The starting design was a 121-residue nanobody modelled against an ArnR1-like winged helix-turn-helix domain-containing protein from a Candidatus Bathyarchaeota archaeon. All structures and binding effects described here were computed, not measured.

Target sequence: MAFERKFQLVKAVLLKLEKKPMRWTPLLKAMIQECGSPPRLYYTLKFLEKNGFAEKILIKDKPHWNITPKGRELLKALLFDAKN

Starting nanobody: QVQLQESGGGLVQAGGSLRLSCAASGRTVSDLFIGWFRQAPGKEREFVAAIVWSLGLTNYADSVKGRFTISRDNAKNTVYLQMNSLKPEDTAVYYCAAKNIYSGSTRFDYWGQGTQVTVSS

The predicted pose of the binder on its target:
């Protein structure tokens, strides 16, 4: 129970980053309905970064959040087929 | 290769509790997304709950939220499903299932043989 909201937030963040690297403000705008607050999104991103599922990269010298190969495998696991 | 052994099933009265265990063995248990499915007679198998082992991230079917809790014991390589407030509709064979999160598949590849849970009125 304590981790269920975190499960859904992790999945949702990785789905956004799977499409393209994102700067903080566009990512926050895309996620505000799911996360409810900027700190909750920030802590979710730091959790992902600490575990190697997301990283910050520079695009034209501006930091972007990016999904890693390890993060893509996690996302596939979280999108599992509930009937199998 | 991963092997899964369920235990803890049985007969229980409605409103009661039961704890299922799934002992996992083989290589790289920490890489598992592991959980429980159930199948009642004449129905399709349905997801119950699962945990990403290394991260502790848990997910539950809506029908069991608030009543069931999934957890793990790293020392015993075992996943537990604590089932509280049991109802007759929880009657089913419960299967432990797992996938390696790095396999690239959306399917659970490893399955136990199942354990029967019967909830009487």
């Amino acid at each position: 129970m304590a981790f269920e909201r975190k499960f859904q937030l992790v999945k949702a963040v990785l789905l956004k980053l799977e499409k393209k690297p994102m700067r903080w403000t566009p990512l926050l705008k895309a996620m505000i309905q799911e996360c409810g607050s900027p700190p909750r999104l920030y802590y979710t991103l730091k959790f992902l970064e600490k575990n190697g599922f997301a990283e910050k990269i520079l695009i034209k010298d501006k930091p972007h959040w990016n999904i890693t190969p390890k993060g893509r495998e996690l996302l596939k696991a979280l999108l599992f087929d509930a009937k199998n | 290769q991963v092997q899964l052994q369920e235990s803890g099933g049985g007969l229980v009265q409605a409103g009661g509790s039961l704890r299922l265990s799934c002992a996992a063995s083989g290589r790289t248990v920490s890489d598992l997304f592991i959980g429980w499915f159930r199948q009642a007679p004449g129905k399709e198998r349905e997801f119950v709950a699962a945990i990403v082992w290394s991260l502790g991230l848990t997910n539950y079917a809506d029908s069991v939220k608030g009543r069931f809790t999934i957890s793990r014991d790293n020392a015993k390589n075992t996943v537990y499903l604590q089932m509280n407030s049991l109802k007759p509709e929880d009657t089913a064979v419960y299967y432990c299932a797992a996938k390696n999160i790095y396999s690239g598949s959306t399917r659970f590849d490893y399955w136990g043989q199942g354990t029967q849970v019967t909830v009487s009125s």

Numbering runs sequentially along each chain, without an antibody scheme. The nanobody's CDR2 lay against a largely hydrophobic target patch including Phe7, Val10, Phe47, Phe53 and Leu74, while Phe33 in CDR1 touched the target's Phe7, Ala77 and Phe80. CDR3 followed the target's last helix and tail, from Lys70 to Asn84. Framework residues Glu44 and Lys65 formed salt bridges with target Lys83 and Glu4, respectively.

Each variant was compared with the parent sequence, meaning the best design up to that point. Substitutions always refer to the nanobody.

## Variant 1: N59I/F108W

Predicted affinity fell sharply with N59I/F108W, so the parent stayed. Asn59 had packed on target Phe7 and hydrogen-bonded to Gln8, while Phe108 had rested on target Phe80 and Asn84. The variant could not be placed reliably. Isoleucine has no polar side-chain group, and tryptophan needs more room, so either could have been responsible.

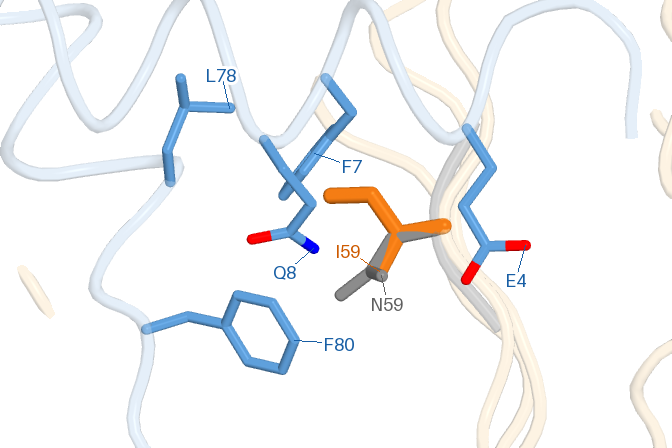
N59I laid onto the parent's pose near Phe7 and Gln8, with the old side chain gray, the new one orange and target residues blue. These views use one predicted model apiece and draw its polar contacts as dashes; the text follows the consensus of the predictions, so the two can differ.

## Variant 2: N59Y/F108V

N59Y/F108V was predicted to bind far worse and was dropped. No dependable pose emerged. Tyrosine may have been too long to reproduce Asn59's bond to target Gln8, and valine too short to cover target Phe80.

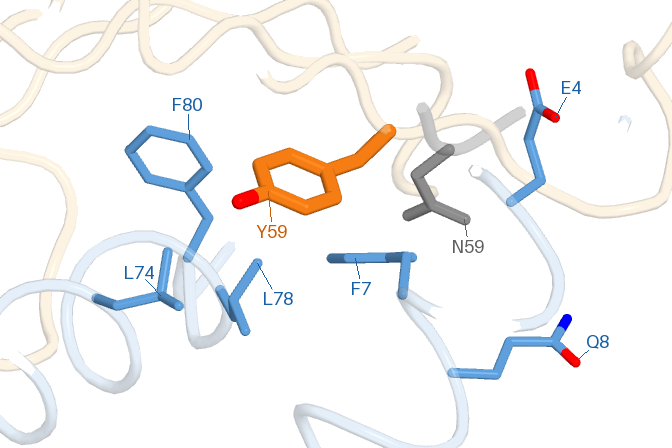
N59Y with target Phe7, Gln8 and Phe80.

## Variant 3: T58Y/T106W

The T58Y/T106W variant came out far behind in the prediction and was discarded. Thr58 had only grazed target Phe3, Glu4 and Phe7, and Thr106 had made a backbone hydrogen bond with target Asp81. The binding mode became uncertain, perhaps because the large rings crowded these edges of the interface.

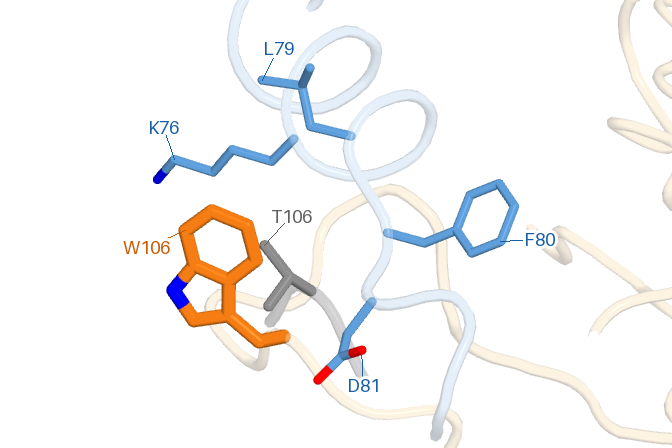
T106W laid onto the parent's pose near target Lys76, Phe80 and Asp81.

## Variant 4: I101Y/F108Q

I101Y/F108Q was computed to be strongly unfavorable and was not kept. Ile101 had packed on target Ala77, and Phe108 on Phe80 and Asn84. The variant had no well-defined placement. Both substitutions added polar groups at hydrophobic contacts, which probably suited them poorly.

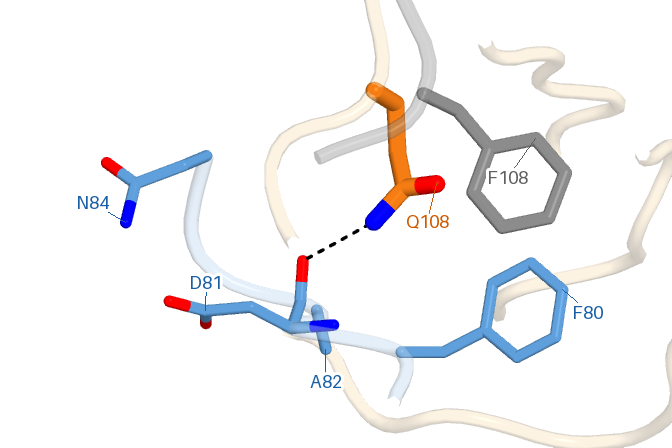
F108Q with target Phe80, Asp81 and Asn84.

## Variant 5: I101H/G104K

With I101H/G104K, predicted affinity decreased steeply, leaving the parent in place. Gly104 had just brushed target Glu73 and Lys76, and the new complex was too uncertain to interpret. Histidine may have matched target Ala77 less well than isoleucine, or the loop may have needed glycine's flexibility.

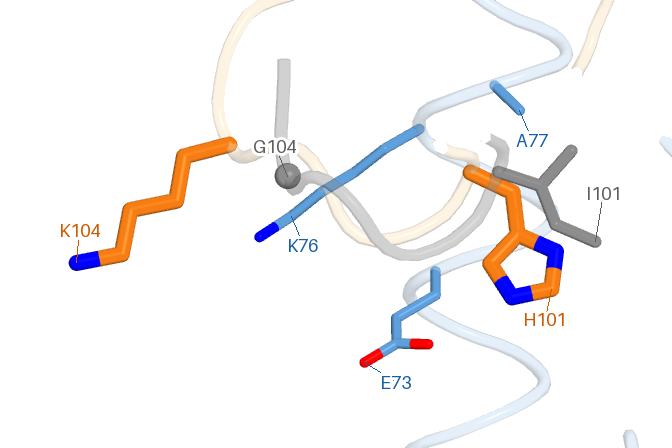
I101H/G104K with target Glu73, Lys76 and Ala77.

## Variant 6: T58M/Y102S

Predicted affinity rose with T58M/Y102S, which became the parent sequence. Met58 packed on target Phe3, which threonine had only skimmed. Ser102 gave up tyrosine's packing on target Lys70 and Glu73, retaining a faint touch on Glu73, and the nanobody's Lys99 gained contact with target Ala77. A flexible, nonpolar methionine plausibly suited the Phe3 ring, though neither substitution was tested alone.

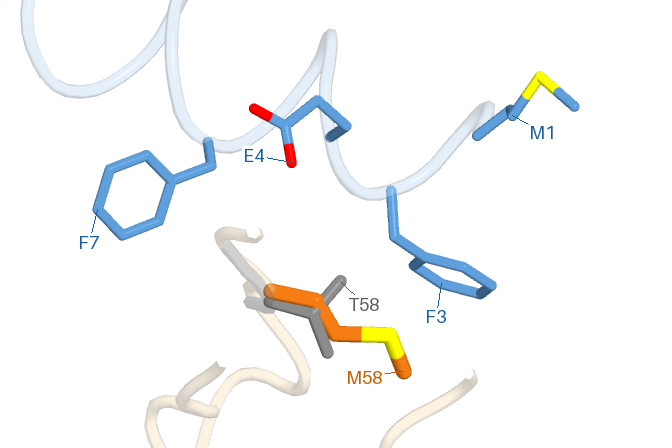
T58M with target Phe3, Glu4 and Phe7.

## Variant 7: S102N/G104L

S102N/G104L came out well behind in the prediction and was set aside. Ser102 and Gly104 had made only slight contact with target Glu73 and Lys76, respectively, yet the model lost a reliable pose. Those contacts did not explain the result, although an altered CDR3 shape might.

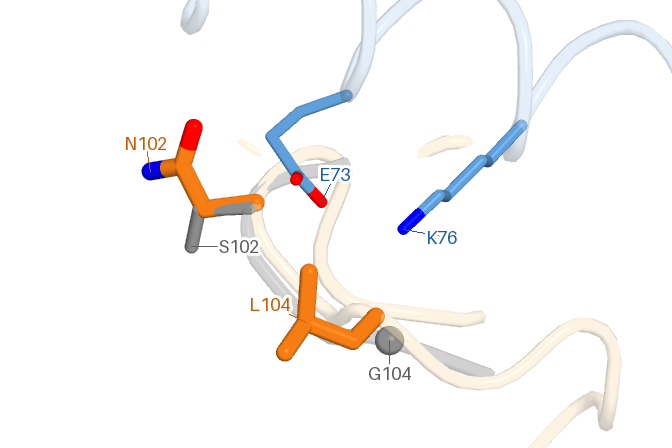
S102N/G104L with target Glu73 and Lys76.

## Variant 8: L55W/L57F

L55W/L57F was predicted to bind much worse, and the parent was retained. Leu55 had nestled against target Phe47, Asn51, Phe53 and Leu74, and Leu57 against Lys6, Phe7 and Val10. No convincing complex formed. Both replacements were hydrophobic, suggesting that shape mattered as well as nonpolar character.

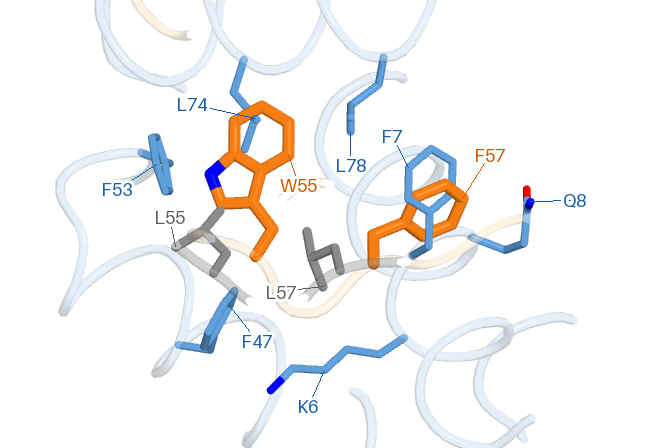
L55W/L57F laid onto the parent's pose near target Phe7, Phe47, Phe53 and Leu74.

## Variant 9: K99I/N100R

K99I/N100R was computed to be favorable and was carried forward. Ile99 still packed on target Ala77, without lysine's hydrogen bond to that residue's backbone. Position 100 made no lasting target contact before or after. Elsewhere, the nanobody's Val52 gained target Leu74, while its Phe47 lost Ala82 and its Ile101 lost Ala77. Removing a charge beside a nonpolar surface may have helped, but an indirect effect of Arg100 was also possible.

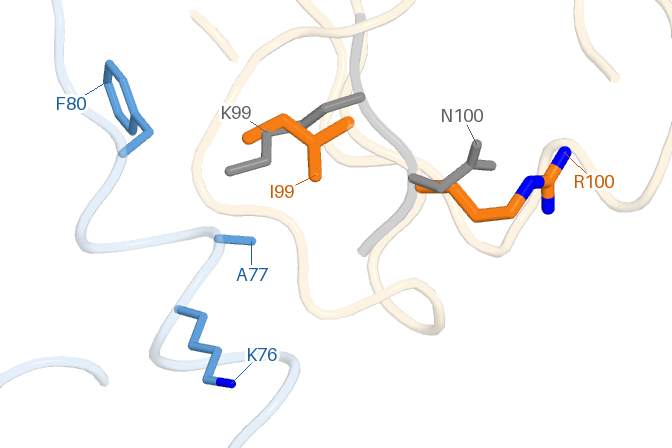
K99I/N100R with target Lys76, Ala77 and Phe80.

## Variant 10: L55R/N59E

Predicted affinity fell a long way with L55R/N59E, so it was dropped. The variant found no trustworthy orientation. Arginine put a charge where Leu55 had packed on target Phe47, Asn51 and Phe53, and glutamate put another where Asn59 had met Phe7 and Gln8. Burying either would probably be costly.

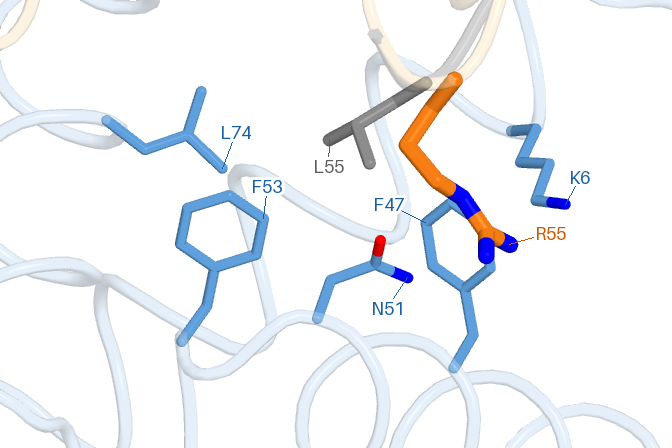
L55R laid onto the parent's pose near target Phe47, Asn51 and Phe53.

## Variant 11: M58T/G104S

The prediction put M58T/G104S far behind the parent, which stayed. The pose became unreliable. Returning to threonine removed the methionine that had packed on target Phe3, while serine replaced the glycine near target Glu73 and Lys76. The loss could not be assigned to either alone.

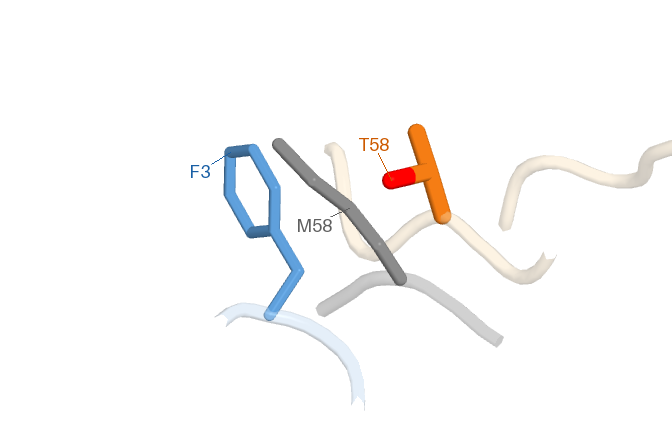
M58T with target Phe3.

## Variant 12: F33M/R107K

With F33M/R107K, predicted affinity increased, and this variant became the parent sequence. Met33 kept phenylalanine's contacts with target Phe7, Ala77 and Phe80, whereas Lys107 only grazed target Asn84, on which arginine had packed. The nanobody's Leu55 took over from Val52 in contacting target Leu74. Methionine may have adapted better between the target's rings, but the contacts gave no clear explanation.

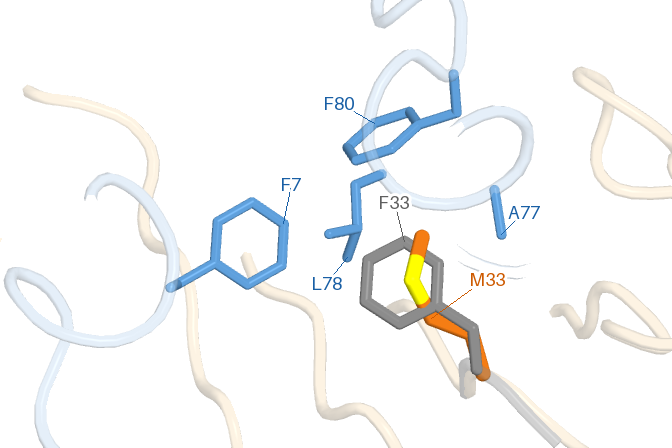
F33M with target Phe7, Ala77 and Phe80.

## Variant 13: L57D/G104D

L57D/G104D was computed to be highly unfavorable and was discarded. Its placement on the target was unresolved. Aspartate was probably a poor replacement for Leu57 against target Phe7 and Val10, even with Lys6 nearby, and the second aspartate may have constrained CDR3.

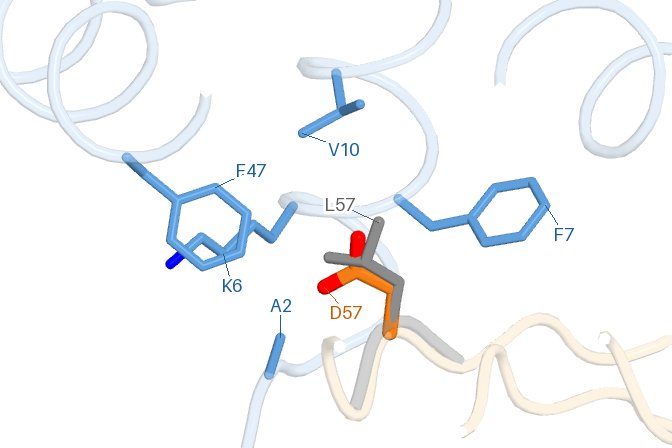
L57D laid onto the parent's pose near target Lys6, Phe7 and Val10.

## Variant 14: G56D/L57D

G56D/L57D was predicted to bind far worse, so the parent was unchanged. Gly56 had made no persistent target contact, and the variant lacked a credible pose. This second loss involving Asp57 was consistent with a need for nonpolar packing there, although Asp56 could also have distorted CDR2.

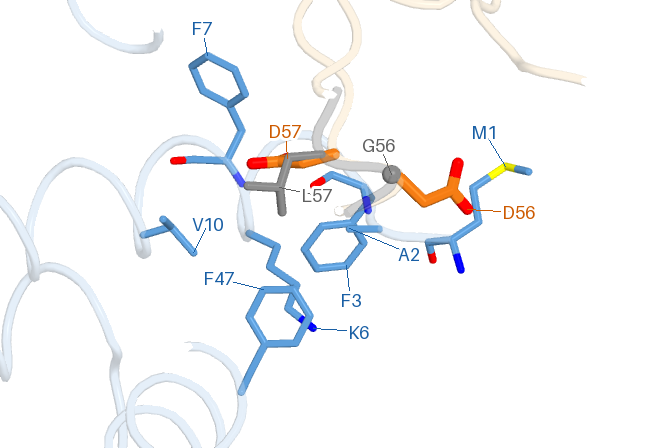
G56D/L57D laid onto the parent's pose near target Lys6, Phe7, Val10 and Phe47.

## Variant 15: L57I/F108R

Predicted affinity decreased greatly for L57I/F108R, which was not kept. The model settled on no clear arrangement. Arginine replaced the ring that had packed on target Phe80 and seemed the likelier cause, but isoleucine's different branching might also have fitted poorly against target Phe7 and Val10.

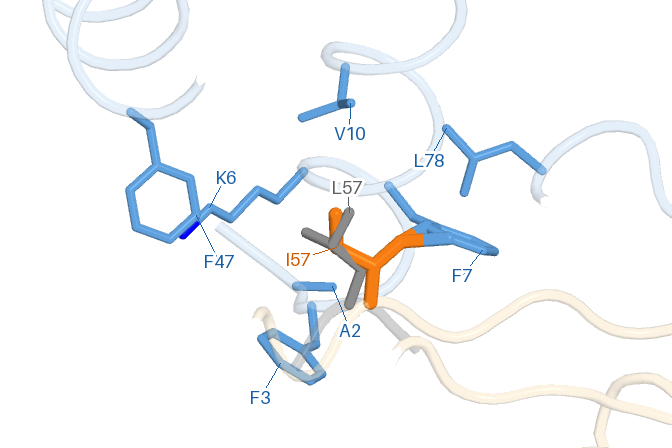
L57I with target Lys6, Phe7 and Val10.

## Variant 16: L57H/S105Q

L57H/S105Q came out far behind in the prediction and was dropped, again without a reliable pose. Ser105 had only lightly touched target Lys76 and Ala77. Leu57 had packed more closely, against target Lys6, Phe7 and Val10, so its exchange for a flat, polar ring was the more obvious suspect.

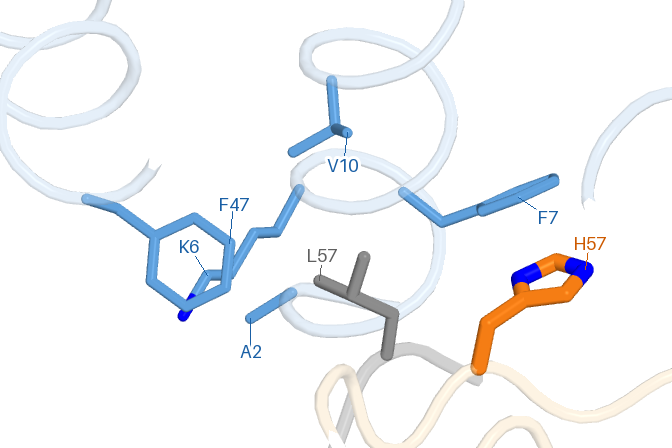
L57H with target Lys6, Phe7 and Val10.

## Variant 17: S102T/G104S

Predicted affinity fell substantially with S102T/G104S, and the parent stayed. This variant did hold a pose. Thr102 still brushed target Glu73, Ser104 still brushed Glu73 and Lys76, and the nanobody's Leu57 gained contact with target Phe47. The contacts did not account for the loss, though a cost to CDR3's conformation would fit every replacement of Gly104 tried.

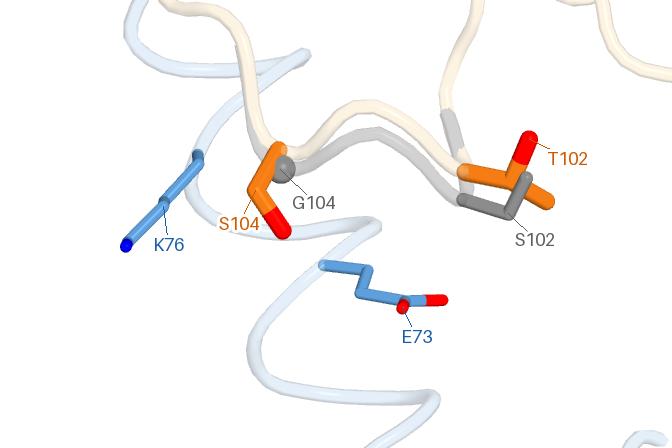
S102T/G104S with target Glu73 and Lys76.

The best design overall was variant 12, carrying F33M/T58M/K99I/N100R/Y102S/R107K. It was predicted to bind far better than the starting design, with a confidently modelled interface.

Final nanobody: QVQLQESGGGLVQAGGSLRLSCAASGRTVSDLMIGWFRQAPGKEREFVAAIVWSLGLMNYADSVKGRFTISRDNAKNTVYLQMNSLKPEDTAVYYCAAIRISSGSTKFDYWGQGTQVTVSS

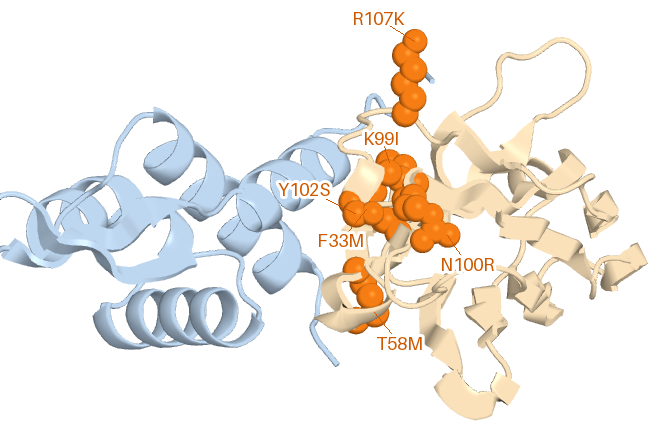
The final complex, with the target pale blue, the nanobody pale orange and side chains differing from the start as orange spheres.

For this target, the predictions favored moderately sized nonpolar side chains over its hydrophobic surface. Leu55 covered target Phe47, Phe53 and Leu74, and Leu57 covered Phe7 and Val10. Met58 reached target Phe3, while Met33 spanned Phe7, Ala77 and Phe80. In CDR3, Ile99 sat on target Ala77, Ile101 on Glu73 and Leu74, and Phe108 on Phe80, which the nanobody's Phe47 also contacted. The polar links that remained were Asn59's hydrogen bond to target Gln8 and Lys65's salt bridge to target Glu4.

The predictions also favored keeping Gly104 and a small serine at position 102. They argued against charges or rings at positions 55 and 57, polar rings at 101, and replacing Asn59 or Phe108. Because every substitution was tested as part of a pair, these preferences were inferences from recurring patterns and contacts.